Variants of a helical minibinder against a polymerase beta nucleotidyltransferase domain protein

The starting design was a 71-residue minibinder that laid two helices against a largely helical face of its target, a polymerase beta nucleotidyltransferase domain-containing protein from Bacteria candidate phyla. All structures and binding outcomes here were computed, and experiments might show something different.

Target sequence: MVKIKFSDEKLKKIAENYGLIEVYLFGSKITGYEREGSDLDVAVRFQNGLPAIAQRGKIYGDIFADLSSVFKGEKVDLSFIEETPLHLQFKIVAQGEMIYSKEKIKSLNFLEKIVNQYRDYKFFIDEYFQGVLARKI

Starting design: SAEDRKEFEMMQNIVALAVEIVSSPKQPLSKEQRKIALSIVDSFIDILFEMAAPEALAEGYAFVKEVKSQL

The predicted pose of the binder on its target:
């Protein structure tokens, strides 16, 4: 895992300014699979949900600019977690690094939600395949 | 399988993250934090039991024992 340098205080100020409850680093630069030239994947989660669609593009650009200033020398790739599918959310929390949490209880609740949703998805897929096999036997 | 192994390890990572969140070096674990962390462990146990491989079960239970010793 590559160690990314950043100011905790700058990150906290950005998170407070935009109402972020968590910030994650994830992707190949964090897992160490692809090292040079890879983007730094950054995911954020909003305390009060996604910004309204009319303002989302501007807010994305503003957060992107501020995070690019925090992660100097990195090509930042920003994701809003709420817009991502379950498999990516699972990957972010399971293989990423949570570098900011405003409220630890709420972050734990999010992890609980992700694990439970993935478990339910897994059981659904397994039951579907079991039903297919049973009909053929 | 390789995919089952990867998913098992990803689930372990989420449990470890939950433990890291609650394991402040200088603060006691709150009752609510402990409850949520144990709920995540219970969900991991459910997934572990769904897995067919006996070696994953043994490894998973050893991991759960270690994690619970920290909670």
């Amino acid at each position: 895992m590559v160690k990314i340098k950043f100011s905790d205080e700058k990150l906290k100020k950005i998170a407070e300014n935009y109402g972020l409850i968590e910030v994650y680093l994830f992707g190949s630069k964090i897992t160490g699979y692809e090292r040079e030239g890879s983007d730094l994947d950054v995911a954020v989660r909003f305390q009060n949900g996604l910004p309204a669609i009319a303002q989302r593009g501007k807010i994305y650009g503003d957060i992107f600019a501020d995070l690019s200033s925090v992660f100097k020398g990195e090509k930042v790739d920003l994701s809003f977690i709420e817009e991502t599918p379950l498999h990516l959310q699972f990957k972010i929390v399971a293989q990423g690094e949570m570098i900011y949490s405003k409220e630890k209880i709420k972050s734990l609740n999010f992890l609980e939600k992700i694990v439970n949703q993935y478990r339910d998805y897994k059981f659904f897929i397994d039951e579907y395949f079991q039903g297919v096999l049973a009909r053929k036997i | 399988s390789a995919e089952d192994r990867k998913e098992f390890e990803m689930m372990q990572n989420i449990v470890a993250l939950a433990v890291e969140i609650v394991s402040s070096p200088k603060q006691p674990l709150s009752k609510e934090q402990r409850k949520i962390a144990l709920s995540i462990v219970d969900s991991f146990i459910d997934i572990l039991f769904e897995m067919a491989a006996p070696e994953a079960l043994a490894e998973g239970y050893a991991f759960v024992k270690e994690v619970k010793s920290q909670l």

On the binder's first helix, M10, M11, I14, L17, I21 and V22 covered a mostly hydrophobic strip of the target that included F90, V93, A94, M98, L108, L111 and V115. Binder E7 formed a hydrogen bond to target Y118 and a salt bridge with K122, and binder N13 bonded to the backbone of target A94. On the second helix, binder I36 and I40 lay against the target between I105 and E112, while binder S39, S43 and D46 made polar contacts along target E112, N116 and R119. Each mutant was built on and compared with the best design so far, called the template. All mutations were in the binder.

S23→N with F44→I ranked far better than the starting design. Binder F44 had made no steady contact with the target, whereas I44 rested on target V115. Position 23 had no lasting contact as either serine or asparagine. The first helix also settled differently, with binder I14, I21 and S24 reaching target L111, S107 and K104 respectively, although contacts such as binder M11 with target V115 were lost. The smaller, branched side chain at 44 may have let the helices seat better, but the pair did not separate its share from that of N23. This mutant became the template.

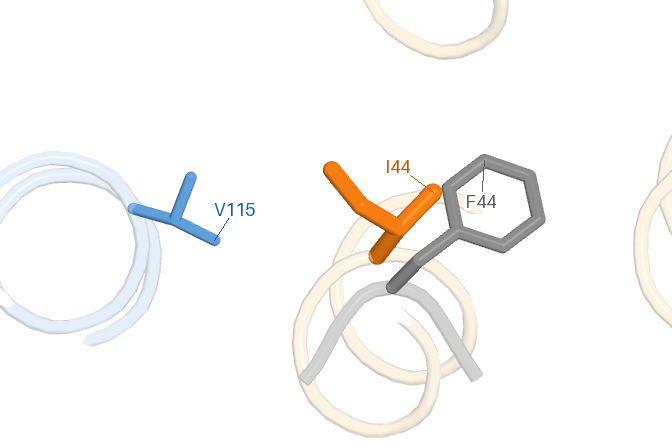
Binder F44→I beside target V115, with the old side chain in gray, the new one in orange and the target's residues in blue. Only one of the repeated predictions is pictured each time, with dashes for its possible hydrogen bonds; the text follows the consensus of the predictions, so the two can differ.

A37→I with I40→L was a large predicted loss. Binder I40 had spanned target L108, L111 and E112, and leucine kept only E112. Binder A37 had grazed target L108, yet the larger isoleucine found no steady partner. The first helix also gave up the contacts it had just gained. Extra bulk at 37, different branching at 40, or both may have disturbed the fit around L108, and neither mutation was kept.

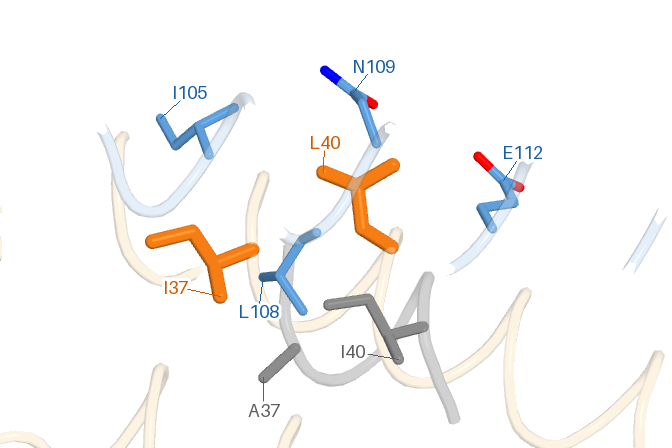
Binder I40→L and A37→I with target I105, L108, N109 and E112, the old binder laid onto the new pose.

I14→R with I36→F was far less likely to bind, by the model. In the template, binder I14 sat among target F90, A94, L111 and V115, and binder I36 lay on target L108 and E112. The mutant could not be placed reliably, so its contacts were unknown. Burying arginine's charge in a hydrophobic pocket would be costly, which made R14 a plausible cause, though crowding by F36 could have contributed.

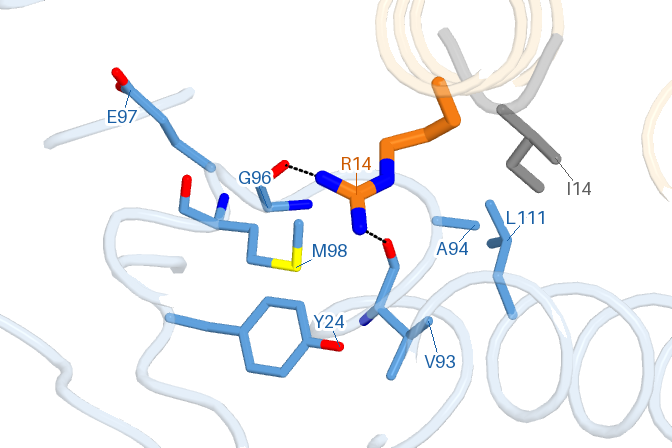
Binder I14→R with nearby target residues, including V93, A94, M98 and L111.

V22→F, on its own, ranked far worse. The binder's valine had leaned on target L108, and with phenylalanine the model found no dependable arrangement of the two proteins. The likely reading was that this spot had room for a short aliphatic side chain but not for a rigid ring.

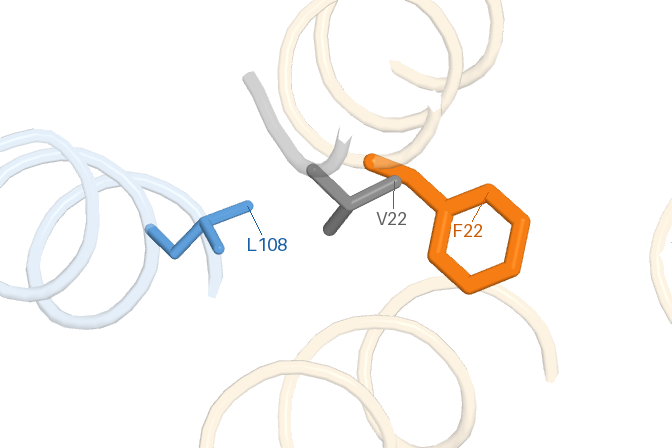
Binder V22→F next to target L108.

S43→Q with E50→A left the ranking about where it was. Binder S43 had hydrogen-bonded to target N116 and R119. Glutamine bonded to both the side chain and backbone of N116 and also lay against V115 and R119. Alanine at binder position 50 kept the contact with target F123 while removing a negative charge close to target D126. Both changes looked helpful locally, but the lost bond to R119, or the loss of binder I47's contact with target K122, may have offset them. The template stayed as it was.

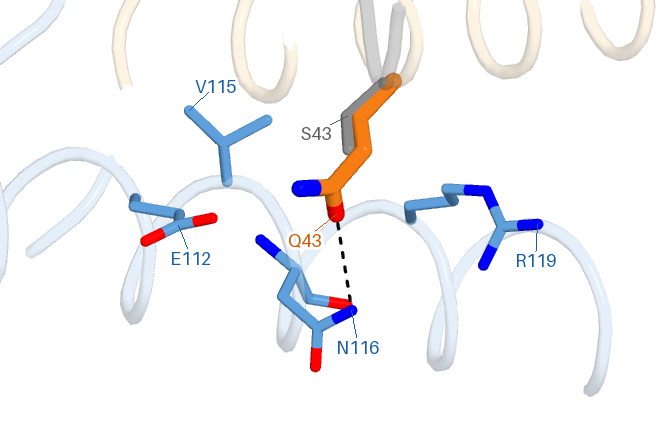
Binder S43→Q with target E112, V115, N116 and R119.

I44→Y was inferior by the score. Tyrosine lost the contact that isoleucine had made with target V115, and the first helix returned toward its starting pattern: binder M11 regained target V115, while binder I14 and I21 let go of target L111 and S107. Since phenylalanine had also failed to engage V115 from here, this single mutation suggested that position 44 suited a compact aliphatic side chain better than an aromatic one. I44 was retained.

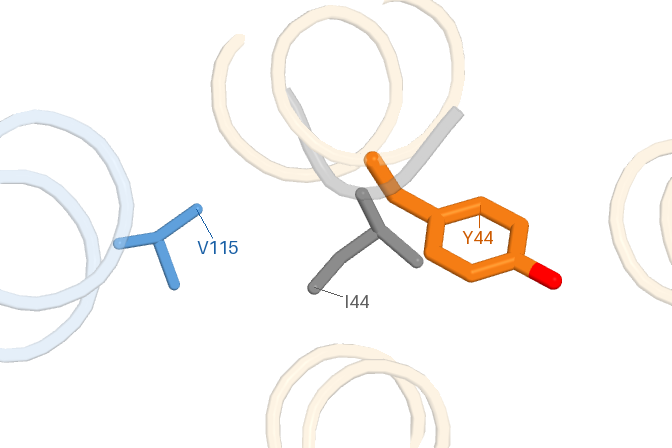
Binder I44→Y beside target V115.

M10→V with I40→V ranked about level with the template. Binder M10 had reached target F90, A94 and Q95, while valine reached only F90. Binder V40 kept target L108 and E112 but lost L111. The binder shifted as well, gaining hydrogen bonds from the backbone of its I21 and S24 to target K104 and losing the bond from its E7 to target Y118. Gains at one end of the helix appeared to balance losses at the other, and the pair was not carried forward.

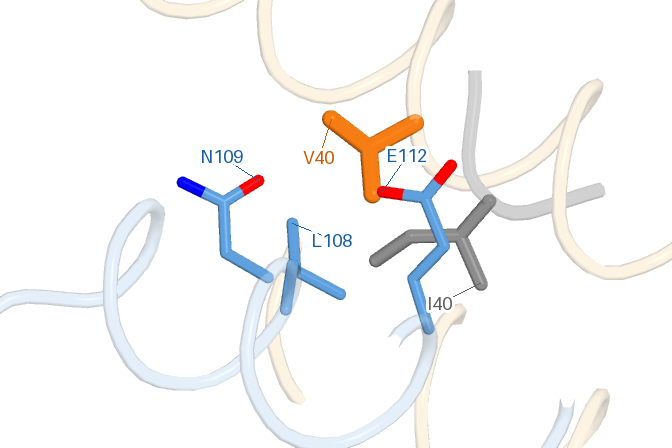
Binder I40→V with target L108, N109 and E112, the old binder laid onto the new pose.

I21→S with Q33→L was predicted to diminish binding sharply. Binder I21 had nestled among target M98, K104, S107 and L108, and serine touched only L108. Nearby, binder V22, S24 and Q27 lost their holds on target L108, K104 and K102. Binder position 33 met target I105 as either glutamine or leucine, so the contacts pointed toward the small, polar serine leaving a hollow unfilled, although it was not tested alone.

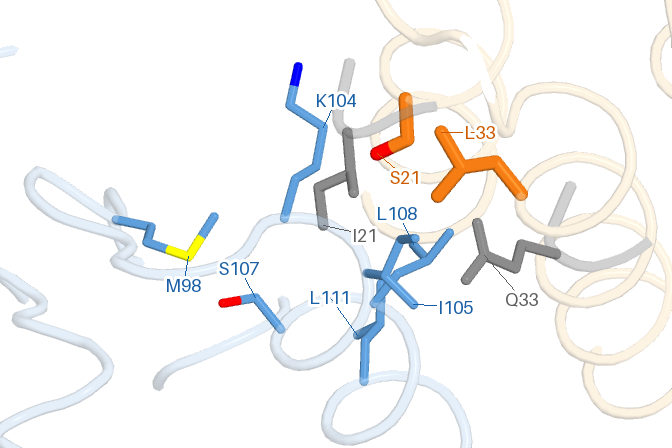
Binder I21→S and Q33→L with target M98, K104, I105, S107, L108 and L111.

K6→N with I14→F was predicted to boost binding. Like isoleucine, binder F14 touched target A94, L111 and V115, but in a shifted pose it traded F90 for V93 and I114. Binder K6 had only brushed target Q95, and asparagine made no steady contact. The backbone of binder I21 and S24 gained hydrogen bonds to target K104, while binder V22 left target L108. The ring probably filled the hydrophobic pocket more completely, though a contribution from N6 could not be excluded. Both mutations entered the template.

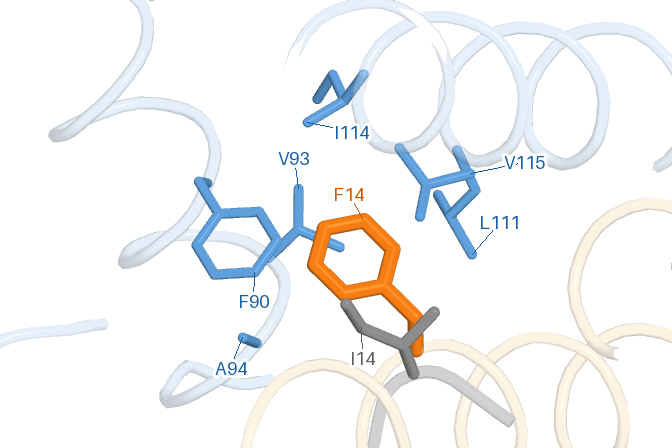
Binder I14→F among target F90, V93, A94, L111, I114 and V115.

M10→L with L29→Y was far inferior to this new template by the score. Binder M10 had stretched across target F90, A94 and Q95, and L29, in the loop between the binder's first two helices, had rested on target K104. No trustworthy pose emerged for the mutant, so contacts could not explain the drop. Valine at 10 had been tolerated in an earlier pair, which cast some suspicion on the tyrosine, but leucine's different shape could also have mattered.

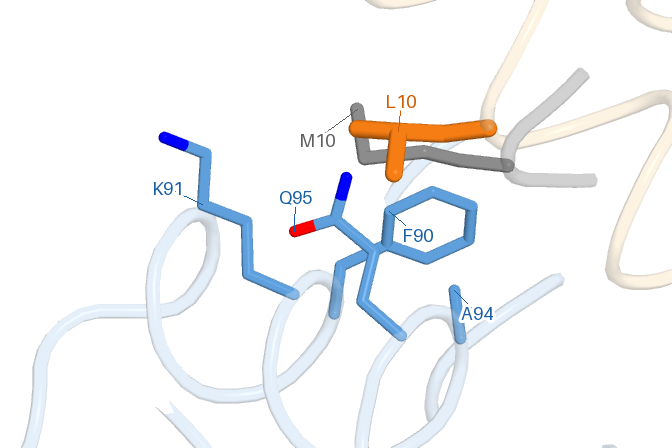
Binder M10→L with target F90, K91, A94 and Q95.

I21→W brought a large predicted loss. The binder's isoleucine had fitted among target M98, K104, S107 and L108, with its backbone bonded to K104, and the tryptophan mutant could not be positioned with any certainty. The indole was probably too big for the site. Taken with the serine mutant, this suggested a need for a medium-sized hydrophobic residue at 21.

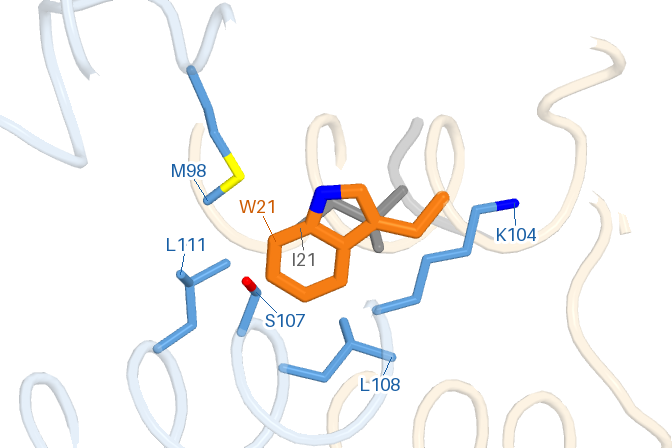
Binder I21→W with target M98, K104, S107, L108 and L111, the mutant laid onto the earlier design's pose.

A18→Y made the design less likely to bind, by the model. Binder A18 had been in light contact with target L108 and L111, and tyrosine held on to neither. One turn away, binder F14 lost target V93 and L111, while binder L48 and M51 came against target F90. The added bulk seemed to have loosened the seating of F14 without supplying a contact of its own, and alanine stayed.

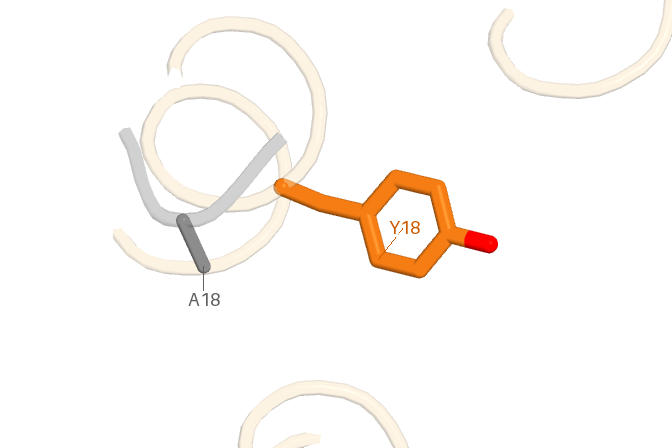
Binder A18→Y, the old binder laid onto the new pose, with no target residue close enough to be drawn.

S30→T with A37→M ranked far worse. Binder position 30 had no steady target contact in either form. Binder A37 had skimmed target I105 and L108, and methionine, for all its length, only skimmed L108. The pose moved, bringing binder E32, Q33 and I36 into new contacts with target I105 or L108 while binder M10 and N13 came away from target A94. Both mutants that enlarged position 37 had now fallen heavily, hinting that it needed to be small, although each carried a second mutation.

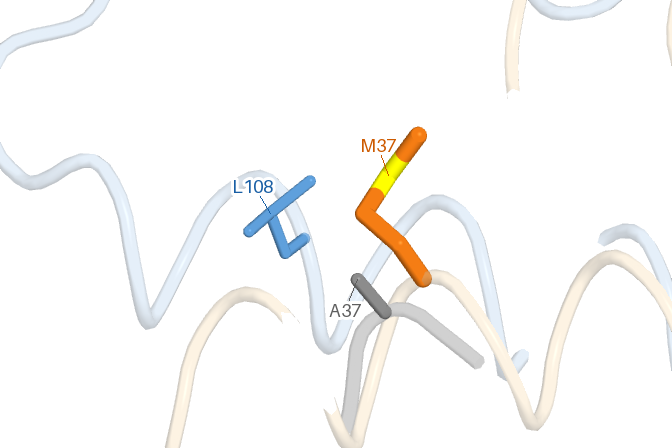
Binder A37→M near target L108, the old binder laid onto the new pose.

I47→V was a predicted gain. Binder I47 had touched target V115, N116 and R119, and valine kept V115 and R119 while dropping N116. No new contact accounted for the improvement. Trimming one carbon may have eased crowding against the polar asparagine. V47 was taken into the template.

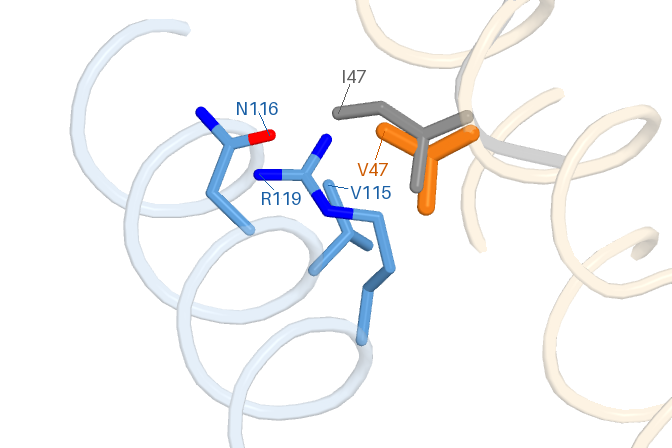
Binder I47→V with target V115, N116 and R119.

I40→V with V47→M ranked worse. Binder position 40 touched target L108 and E112 both before and after. Binder M47 added target E112 and N116 to valine's contacts, but binder I44 lost target V115. Because V40 had been part of a neutral pair earlier, methionine was the likelier cause, perhaps by propping the second helix away from the target. That reading also fitted the preference for valine over isoleucine at 47.

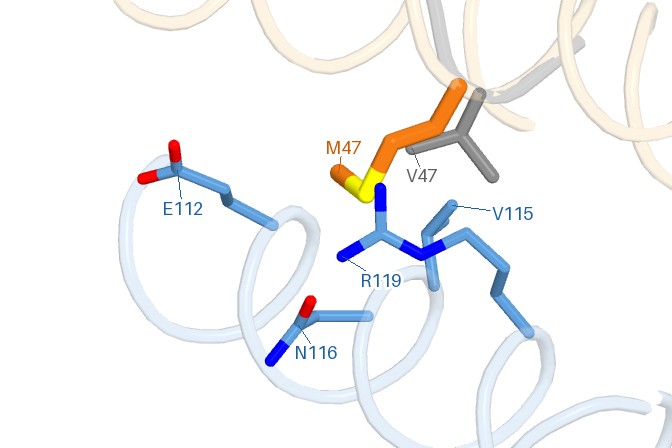
Binder V47→M with target E112, V115, N116 and R119.

I40→K made no appreciable difference to predicted binding. Isoleucine had lain on target L108 and E112. Lysine kept L108, hydrogen-bonded to target N109 and formed a salt bridge with E112. The position evidently bordered both hydrophobic and polar surface, and the new bonds may only have repaid the cost of taking a flexible, charged side chain partly out of water. The template kept I40.

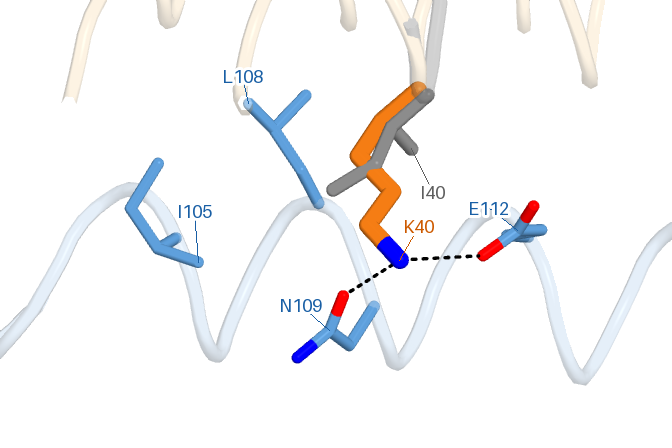
Binder I40→K with target I105, L108, N109 and E112.

F14→Y was roughly equal to the template by the score. Tyrosine preserved the contacts that phenylalanine made in this template, with target F90, V93, A94, L111, I114 and V115, and added a hydrogen bond to the backbone of F90. Binder I44, however, lost target V115. The pocket appeared to accept a hydroxyl that had a partner, without any net benefit, so F14 remained.

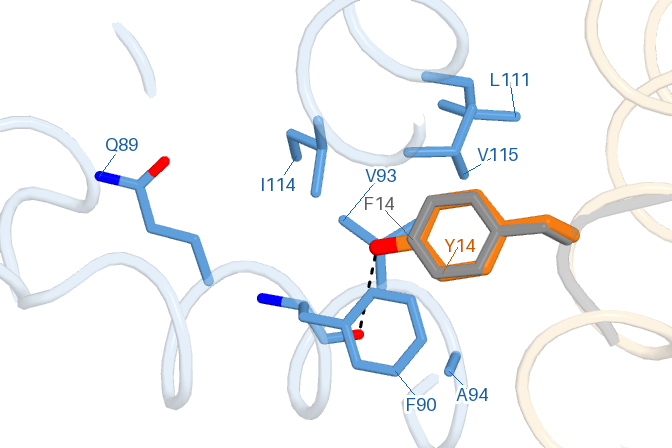
Binder F14→Y among target Q89, F90, V93, A94, L111, I114 and V115.

The best design overall carried K6→N, I14→F, S23→N, F44→I and I47→V. It ranked far better than the start, and its interface was predicted with confidence.

Final design: SAEDRNEFEMMQNFVALAVEIVNSPKQPLSKEQRKIALSIVDSIIDVLFEMAAPEALAEGYAFVKEVKSQL

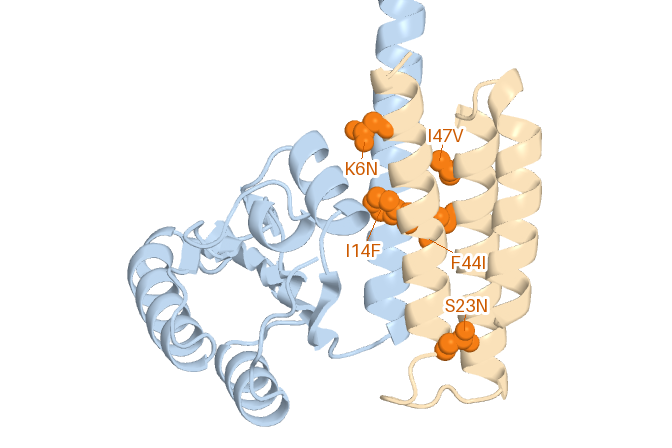
The whole final complex, with the target in pale blue, the binder in pale orange and the side chains that differ from the start as orange spheres.

The predictions favored a binder that covered the target's hydrophobic strip with closely sized side chains. On the first helix, that meant phenylalanine or tyrosine at 14 for the pocket lined by target F90, V93, L111 and I114, isoleucine at 21 between target M98 and L108, and small residues at 18 and 22. Binder M10, M11 and L17 completed that surface. On the second helix, compact branched residues did best beside target V115, with isoleucine at 44 and valine at 47, while position 40 accepted isoleucine or lysine. Polar contacts ringed this core in the final model: binder E7 with target Y118 and K122, binder E50 with target R119, binder K26 with target D8, and the backbone of the binder's loop with target K104. None of these was tested in isolation.

The predictions disfavored aromatic rings at binder positions 18, 21, 22 and 44. With less certainty, since the evidence came from paired mutations, they also argued against arginine at 14, serine at 21, methionine at 47 and larger replacements for alanine at 37. Mutants that added hydrogen bonds or a salt bridge at 14, 40 or 43 only held level, so the modelled target appeared to reward a close hydrophobic fit more than extra polar bonds.